The target is 50S ribosomal protein L7ae, a member of an RNA-binding family; the sequence used here may cover just one domain. The site is a mostly helical surface beside a strand, with hydrophobic patches set among charged side chains.

Target sequence: MKEALNLLGLARRAGRLAAGRQAVRRNINRGKLLILAEDLSAREKERWHSEGKKYGFKVLEFSKKDELGRALGMRPVGILLLMDRGFARKMEVLLGEENLQKDSSR

The starting design is an 84-residue minibinder with three helices: MEEEINRRVEELLRDFAETIKEYAKDLEENPEGFPAIVYLYMKQFHNDLLELRERLGSNELLDFAIRISEKMVERARRIARAER

A model of the two together, with the target as the first chain:
């Protein structure tokens, strides 16, 4: 959780993250991985999953709007586009590892 | 509706297979992360099948795909944990 949020912050500072619906739409053709906040509406999630299929990037659900906003130093935000394959790959590994931990009992 | 269900199942399977194949190309360079990525996307494939059933109803093919993907998720989890 914390590592994935820190990676998103780093990607933003490096200029490799578009945050928010309008910024994502402006950069959609450069996208490598789309992150959706888990508290987005089902209809909006479905729409963005369709966009991922259209443009050929993966779509993953992670965190909540408030948490993402805090990690990026901005208002609550539910839609993030990583525009760098290296950041995208590292994010996928981190989310896979976090899912493994969540599915384990302590 | 049954033909639409079959088409959707085949599309999801193709998307999953292409995803894993793409990451397998980089296995030599980043083997440590590969099991976690496989687990992540196999879970997504399984969940997509469950959502398809909720939305469109089911048939023999979709029920079979759900059963098999559930077992694949369990195996992927074991492999990913053993590699940690």
């Amino acid at each position: 959780m914390k590592e994935a949020l820190n990676l998103l912050g780093l990607a933003r500072r490096a200029g490799r993250l578009a945050a928010g619906r309008q910024a994502v739409r402006r950069n959609i053709n450069r996208g490598k991985l789309l992150i959706l906040a888990e508290d987005l509406s089902a209809r909006e999630k479905e729409r963005w999953h369709s966009e991922g299929k259209k443009y050929g990037f993966k779509v993953l659900e992670f965190s909540k709007k408030d948490e993402l906003g805090r990690a990026l130093g901005m208002r609550p935000v539910g839609i993030l586009l990583l525009m760098d394959r290296g950041f995208a790959r590292k994010m996928e590994v981190l989310l896979g590892e976090e899912n493994l931990q969540k599915d384990s009992s302590r | 509706m049954e033909e639409e269900i079959n088409r959707r199942v085949e599309e999801l399977l193709r998307d999953f297979a292409e995803t894993i194949k793409e990451y397998a190309k980089d296995l030599e360079e980043n083997p440590e992360g590969f099991p976690a990525i496989v687990y992540l996307y196999m879970k997504q494939f399984h969940n997509d099948l469950l959502e398809l059933r909720e939305r469109l109803g089911s048939n023999e093919l979709l029920d079979f795909a759900i059963r098999i993907s559930e077992k694949m998720v369990e195996r992927a989890r074991r492999i990913a944990r053993a590699e940690r």

Every structure and binding outcome here comes from prediction, not measurement. Each mutant is built on and compared with the reference, the best design up to that point. All swaps are in the binder, and the target's residues are marked as such.

## Position 14

What does R14S do on helix 1? Predicted binding is stronger, and this mutant becomes the reference. Neither the arginine nor the serine keeps a lasting contact with the target, so the interface does not explain the gain.

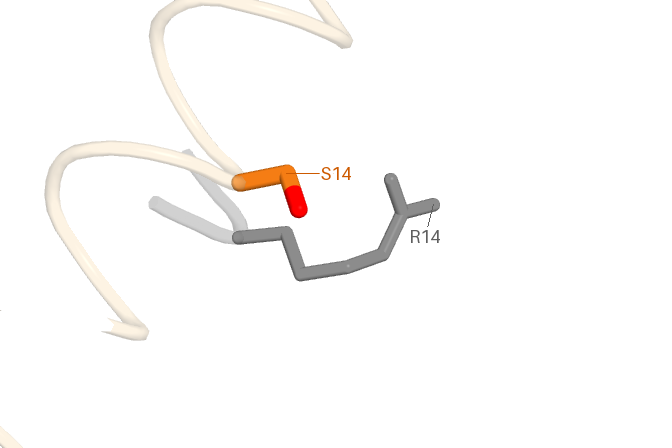
R14S is shown with the old side chain gray and the new one orange; target residues, blue in close-ups, are too distant to appear. Here and below, any dashes link polar atoms that lie close in one sampled model; some don't hold up in repeat predictions, and the text doesn't count them.

## Positions 15 and 77

How does D15E+R77K fare, with both charges preserved? Predicted affinity falls sharply. In the reference, D15 on helix 1 forms a salt bridge with target K53, and R77 on helix 3 rests against target L100. The mutant cannot be placed reliably on the target. Side-chain length or shape may matter here, but neither swap can be blamed alone.

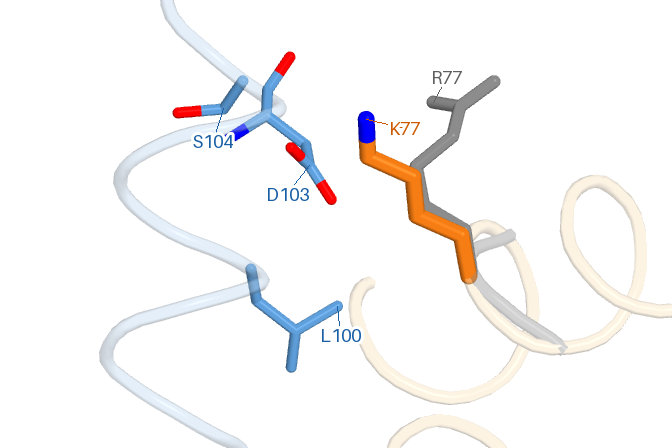
R77K is overlaid on the reference pose beside target L100, D103 and S104.

## Position 51

What happens when E51A removes a charge from helix 2? Predicted binding is essentially unchanged, and the swap is not kept. Neither side chain engages the target consistently, which fits the lack of effect.

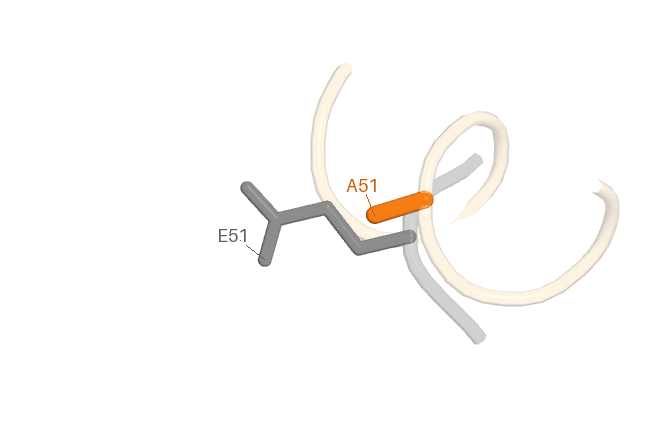
E51A is shown with no target residue near enough to draw.

## Position 36

What comes of the extra bulk of A36V on helix 2? The swap is computed to be unfavorable. A36 lies against target G96, where the absence of a side chain lets helices approach closely. Valine also reaches target V93 and E97, and binder D26 gains salt bridges to target R85 and R89. However, binder N30 and E32 lose their backbone hydrogen bonds to target R89, and binder L40 leaves target L95. The branched side chain may nudge the binder out of position.

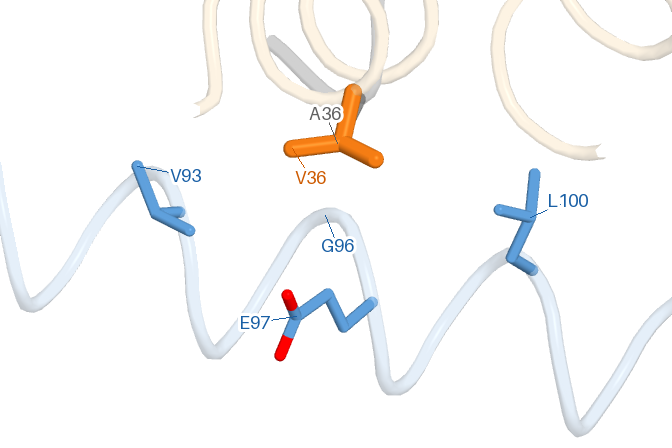
A36V is shown with target V93, G96, E97 and L100.

## Positions 30 and 37

How does the design respond to N30A+I37P? Predicted binding is weaker. Loop residue 30 keeps its backbone hydrogen bond to target R89. On helix 2, I37 touches target R89, E92 and V93, while proline reaches only the last two. Binder L40 also loses target E92, though binder D26 gains a salt bridge to target R85. Proline may distort the helix, but its effect is not isolated.

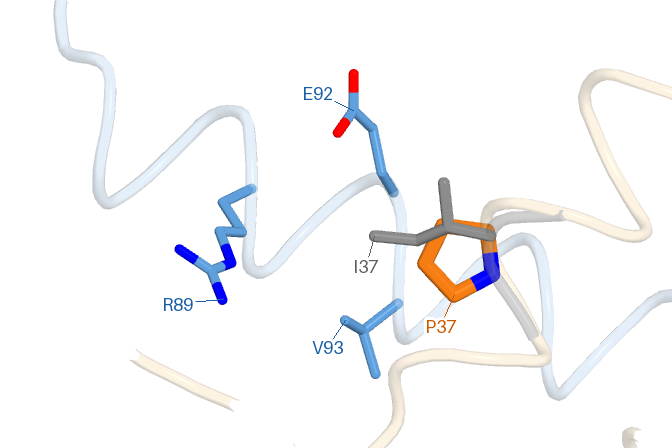
I37P appears beside target R89, E92 and V93.

## Positions 15, 77 and 81

What does D15E+R77K+R81L do? Predicted affinity falls steeply, and no dependable binding arrangement emerges. In the reference, R81 on helix 3 hydrogen-bonds to the backbone of target D103 and leans on target S104. The other two swaps already cause a large loss together, so this mutant says little about leucine at 81.

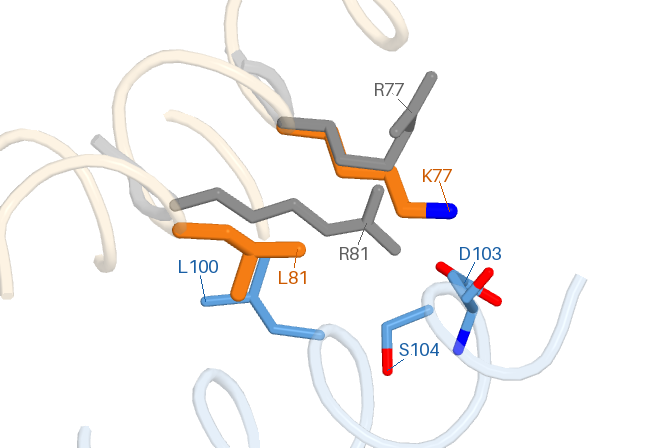
R81L and R77K are laid onto the reference pose near target L100, D103 and S104.

## Positions 30, 36 and 37

What about N30S+A36E+I37V, around the start of helix 2? It is computed to be strongly unfavorable, and the binder's placement becomes uncertain. The original residues together contact target R89, E92, V93 and G96. A glutamate at 36 could crowd target G96 and repel nearby target E97, though the other swaps may contribute.

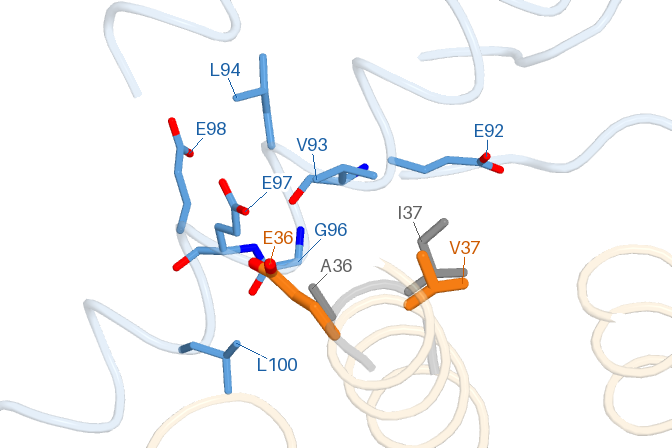
I37V and A36E are superimposed on the reference pose, with target residues including E92, V93, G96 and E97.

## Positions 37, 77 and 81

Do the conservative swaps I37L+R77K+R81K make a difference? Yes, predicted binding is weaker. They alter the side chains facing target R89, E92 and V93 at one end of the site, and target L100, D103 and S104 at the other. The modelled complex is too uncertain to show which contacts suffer.

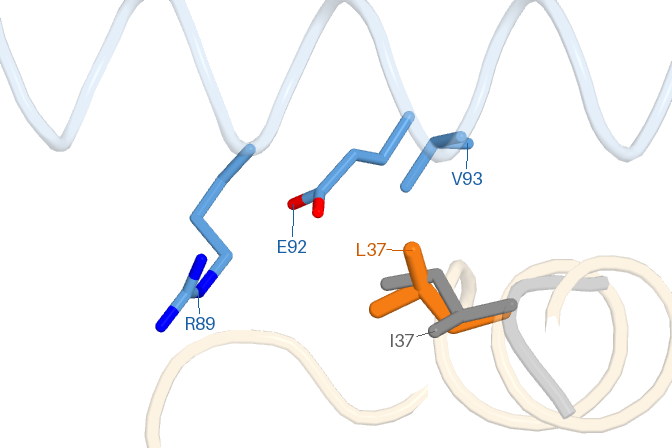
I37L is drawn with target R89, E92 and V93.

## Positions 11, 32 and 40

Where does E11K+E32G+L40M lead? Predicted affinity falls a long way, leaving no trustworthy model of the complex. In the reference, E11 on helix 1 pairs with target K53. On helix 2, E32 makes a backbone hydrogen bond to target R89, and L40 nestles among target L60, E92, L95 and G96. Charge reversal, a looser backbone and a reshaped hydrophobic contact are all plausible causes.

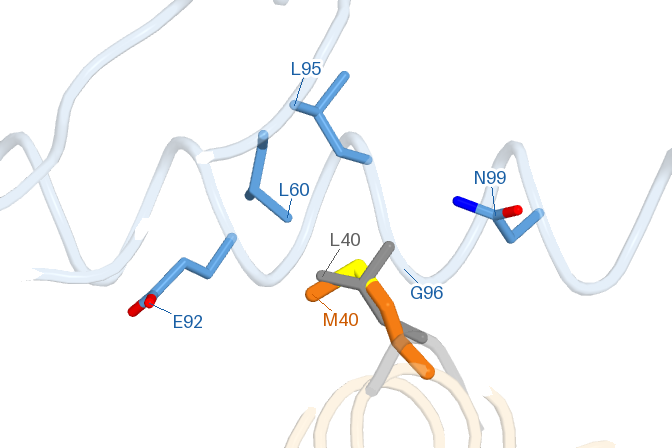
L40M is shown among target L60, E92, L95, G96 and N99.

## Position 15

What does D15W do by itself? Predicted binding is much weaker, and the binder has no clear placement. Tryptophan is bulky and uncharged, so it cannot replace the aspartate's salt bridge to target K53. This reference may depend on that pairing, or simply lack room for the ring.

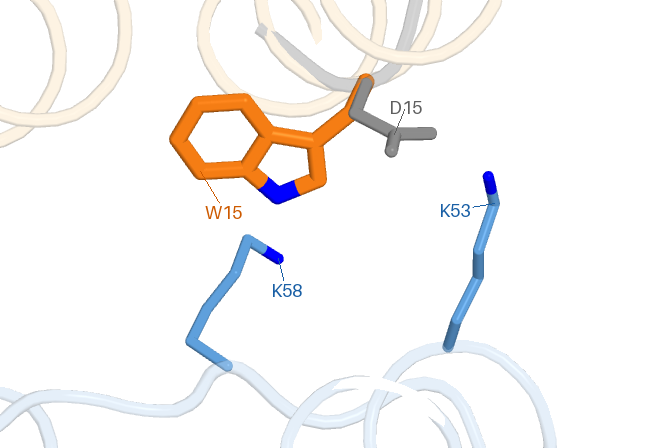
D15W is overlaid on the reference pose next to target K53 and K58.

## Positions 23, 37 and 77

How does Y23V+I37V+R77K, one swap per helix, turn out? Predicted affinity rises sharply, and all three swaps enter the reference. Y23 hydrogen-bonds to target E92, whereas the smaller V23 sits against target R89. V37 keeps target E92 and V93 but releases R89, and K77 still touches target L100.

Nearby, binder E22 gains a salt bridge to target R89, while binder D26 pairs with target R85 and lies against R89. Binder D15 loses its bridge to target K53, and binder N30 and E32 lose their backbone bonds to target R89. Smaller side chains may let the acids of helix 1 settle against the two arginines, but no single swap can be credited.

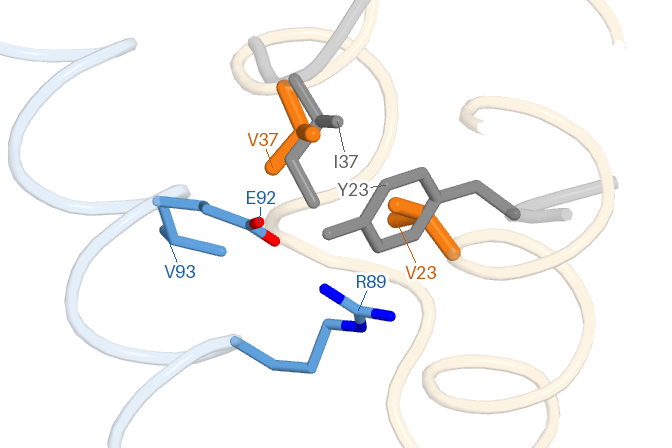
I37V and Y23V are shown with target R89, E92 and V93.

## Position 41

What happens when Y41F removes one hydroxyl from helix 2? The swap is computed to be highly unfavorable. Phenylalanine still lies against target K58 and E92, but the hydrogen bond to E92 is gone. With the other contacts retained, that bond is the likely source of the difference.

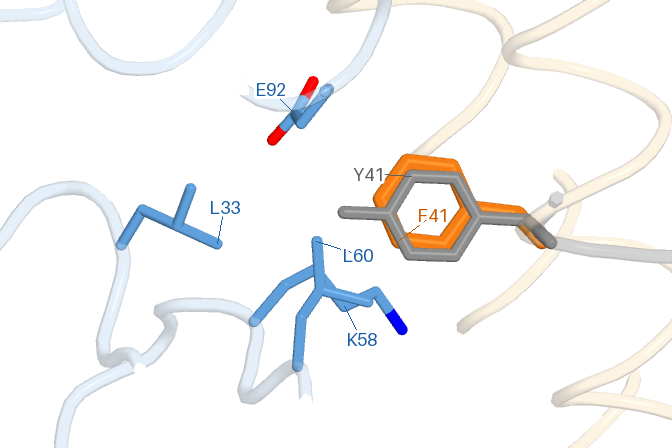
Y41F appears with target L33, K58, L60 and E92.

## Positions 27 and 37

What is the effect of L27M+V37A? Predicted binding is weaker. On helix 1, L27 only grazes target R89 and V93, while methionine makes fuller contact, and binder E22 adds a salt bridge to target K58. Alanine at 37, however, loses target V93. The added contacts may not make up for that hydrophobic one, although the swaps are not tested separately.

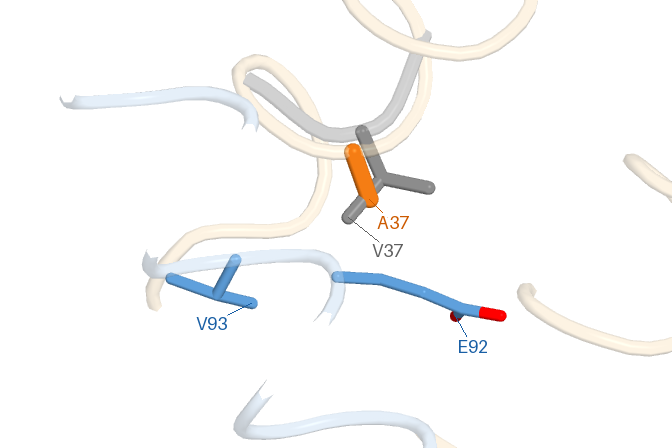
V37A is drawn beside target E92 and V93.

## Positions 46 and 81

How does H46R+R81L compare with the reference? It is computed to be favorable, and both swaps are carried forward. Residue 46, on helix 2, has no persistent target contact in either form. At 81, leucine trades a hydrogen bond to the backbone of target L100 for packing against that residue, and still touches target S104. Leucine against leucine is a plausible source of the gain, but H46R may contribute indirectly.

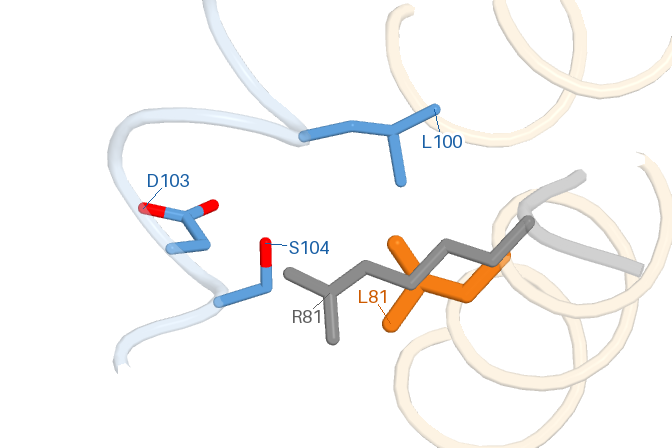
R81L is shown with target L100, D103 and S104.

## Positions 15 and 26

What follows from lengthening two helix 1 acids with D15E+D26E? Predicted affinity falls. Residue 15 only brushes target K53 either way. E26 retains the salt bridges to target R85 and R89 and adds packing against R85, so the contacts offer no clear explanation.

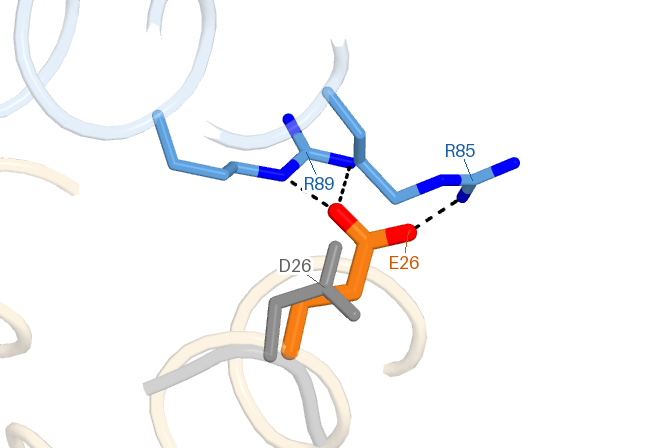
D26E appears beside target R85 and R89.

## Positions 23, 39 and 55

What does V23N+Y39W+R55Y bring? Predicted binding is far weaker, and the new contacts cannot be read reliably. In the reference, V23 touches target R89. On helix 2, Y39 lies along target N99, L100 and D103 and hydrogen-bonds to D103, while R55 makes no regular contact. Added polarity at 23 or a larger ring without the hydroxyl at 39 could be responsible.

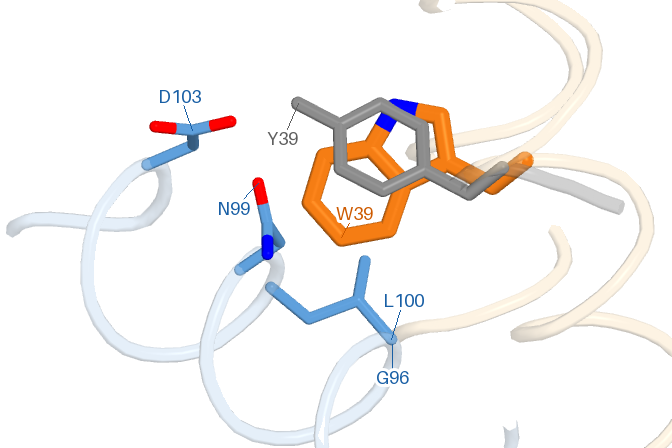
Y39W is laid onto the reference pose with target G96, N99, L100 and D103.

## Positions 22 and 55

How does E22Y+R55E fare? Predicted affinity falls markedly. Tyrosine at 22 contacts target K58 and hydrogen-bonds to target E92, but the salt bridge to target R89 disappears, as does binder V23's contact with that arginine. A poorer hold on target R89 may explain the loss, though the charge reversal at 55, which has no stable target contact, could also matter.

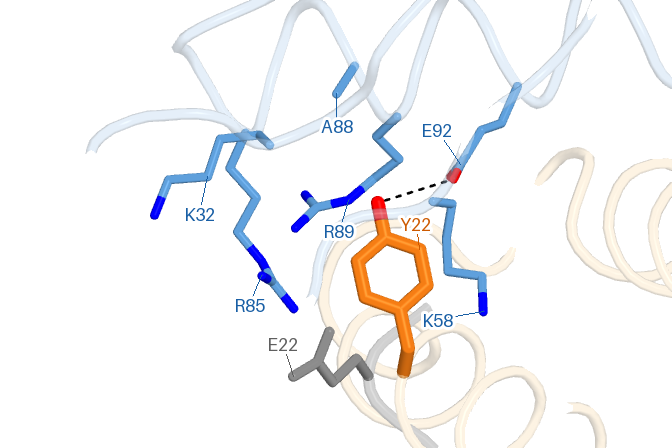
E22Y is shown with target residues including K58, R85, R89 and E92.

## Positions 36 and 41

What results from A36S+Y41H? The pair is computed to be very unfavorable. Serine keeps alanine's contacts with target G96 and E97. Histidine still touches target L60 and hydrogen-bonds to target E92, but loses the tyrosine's packing against target K58 and E92.

Binder E22, V23 and D26 all lose contacts with target R89. New salt bridges join binder R8 to target E46 and binder D26 to target K58, but that aspartate now sits near the like-charged target E92. This suggests a shifted helix 1, which either swap could cause.

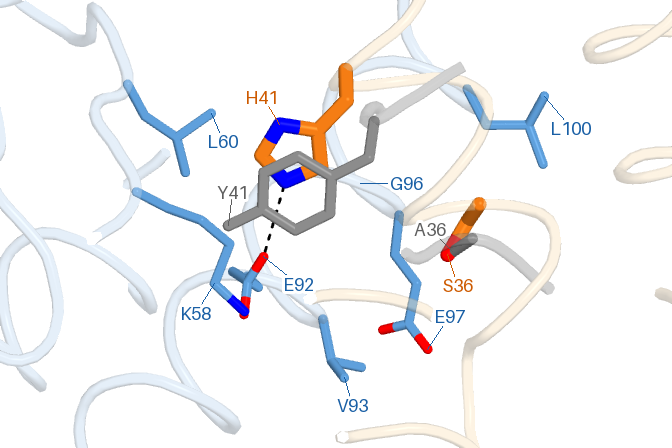
Y41H and A36S are shown with target residues including K58, L60, E92, G96 and E97.

## The resulting design

The best design overall is R14S+Y23V+I37V+H46R+R77K+R81L. Its predicted binding is much stronger than that of the start, and its interface is modelled with confidence.

Final sequence: MEEEINRRVEELLSDFAETIKEVAKDLEENPEGFPAVVYLYMKQFRNDLLELRERLGSNELLDFAIRISEKMVERAKRIALAER

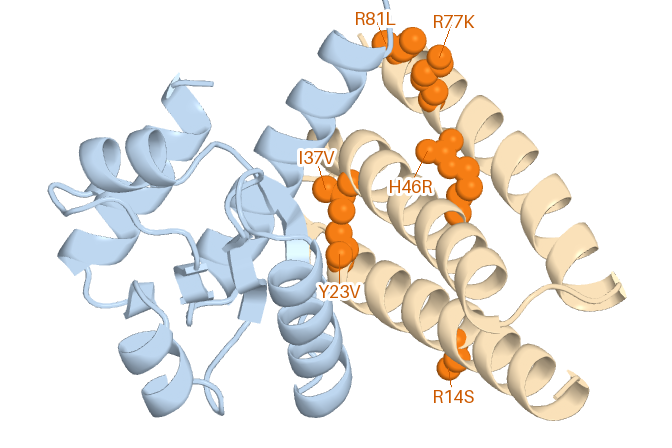
The whole final complex shows the target in pale blue and the binder in pale orange, with side chains that differ from the start as orange spheres.

What does this target want from a binder? Along helix 2, the predictions favor a small alanine at 36 against target G96, a modest hydrophobic residue such as valine at 37 against target V93, and a tyrosine at 41 whose hydroxyl reaches target E92. Single swaps support the choices at 36 and 41. Binder Y39, L40, K43 and Q44 complete this face, with L40 against target L60 and the others making polar bonds to target D103, N99 and the V59 backbone, though none is tested alone.

On helix 1, the predictions favor acidic E22 and D26 facing the target's R85 and R89 patch, with a compact V23 between them. On helix 3, they favor nonpolar A80 and L81 against target L100. This evidence comes from combined swaps and modelled contacts, so it is less certain.

The predictions argue against adding bulk at 36 or removing the hydroxyl at 41, and more tentatively against proline or alanine at 37 and losing the acid at 22. Neither extra contacts nor conserved charge guarantees stronger predicted binding, and a swap's company matters: I37V, R77K and R81L each appear in rejected mutants as well as in the best design.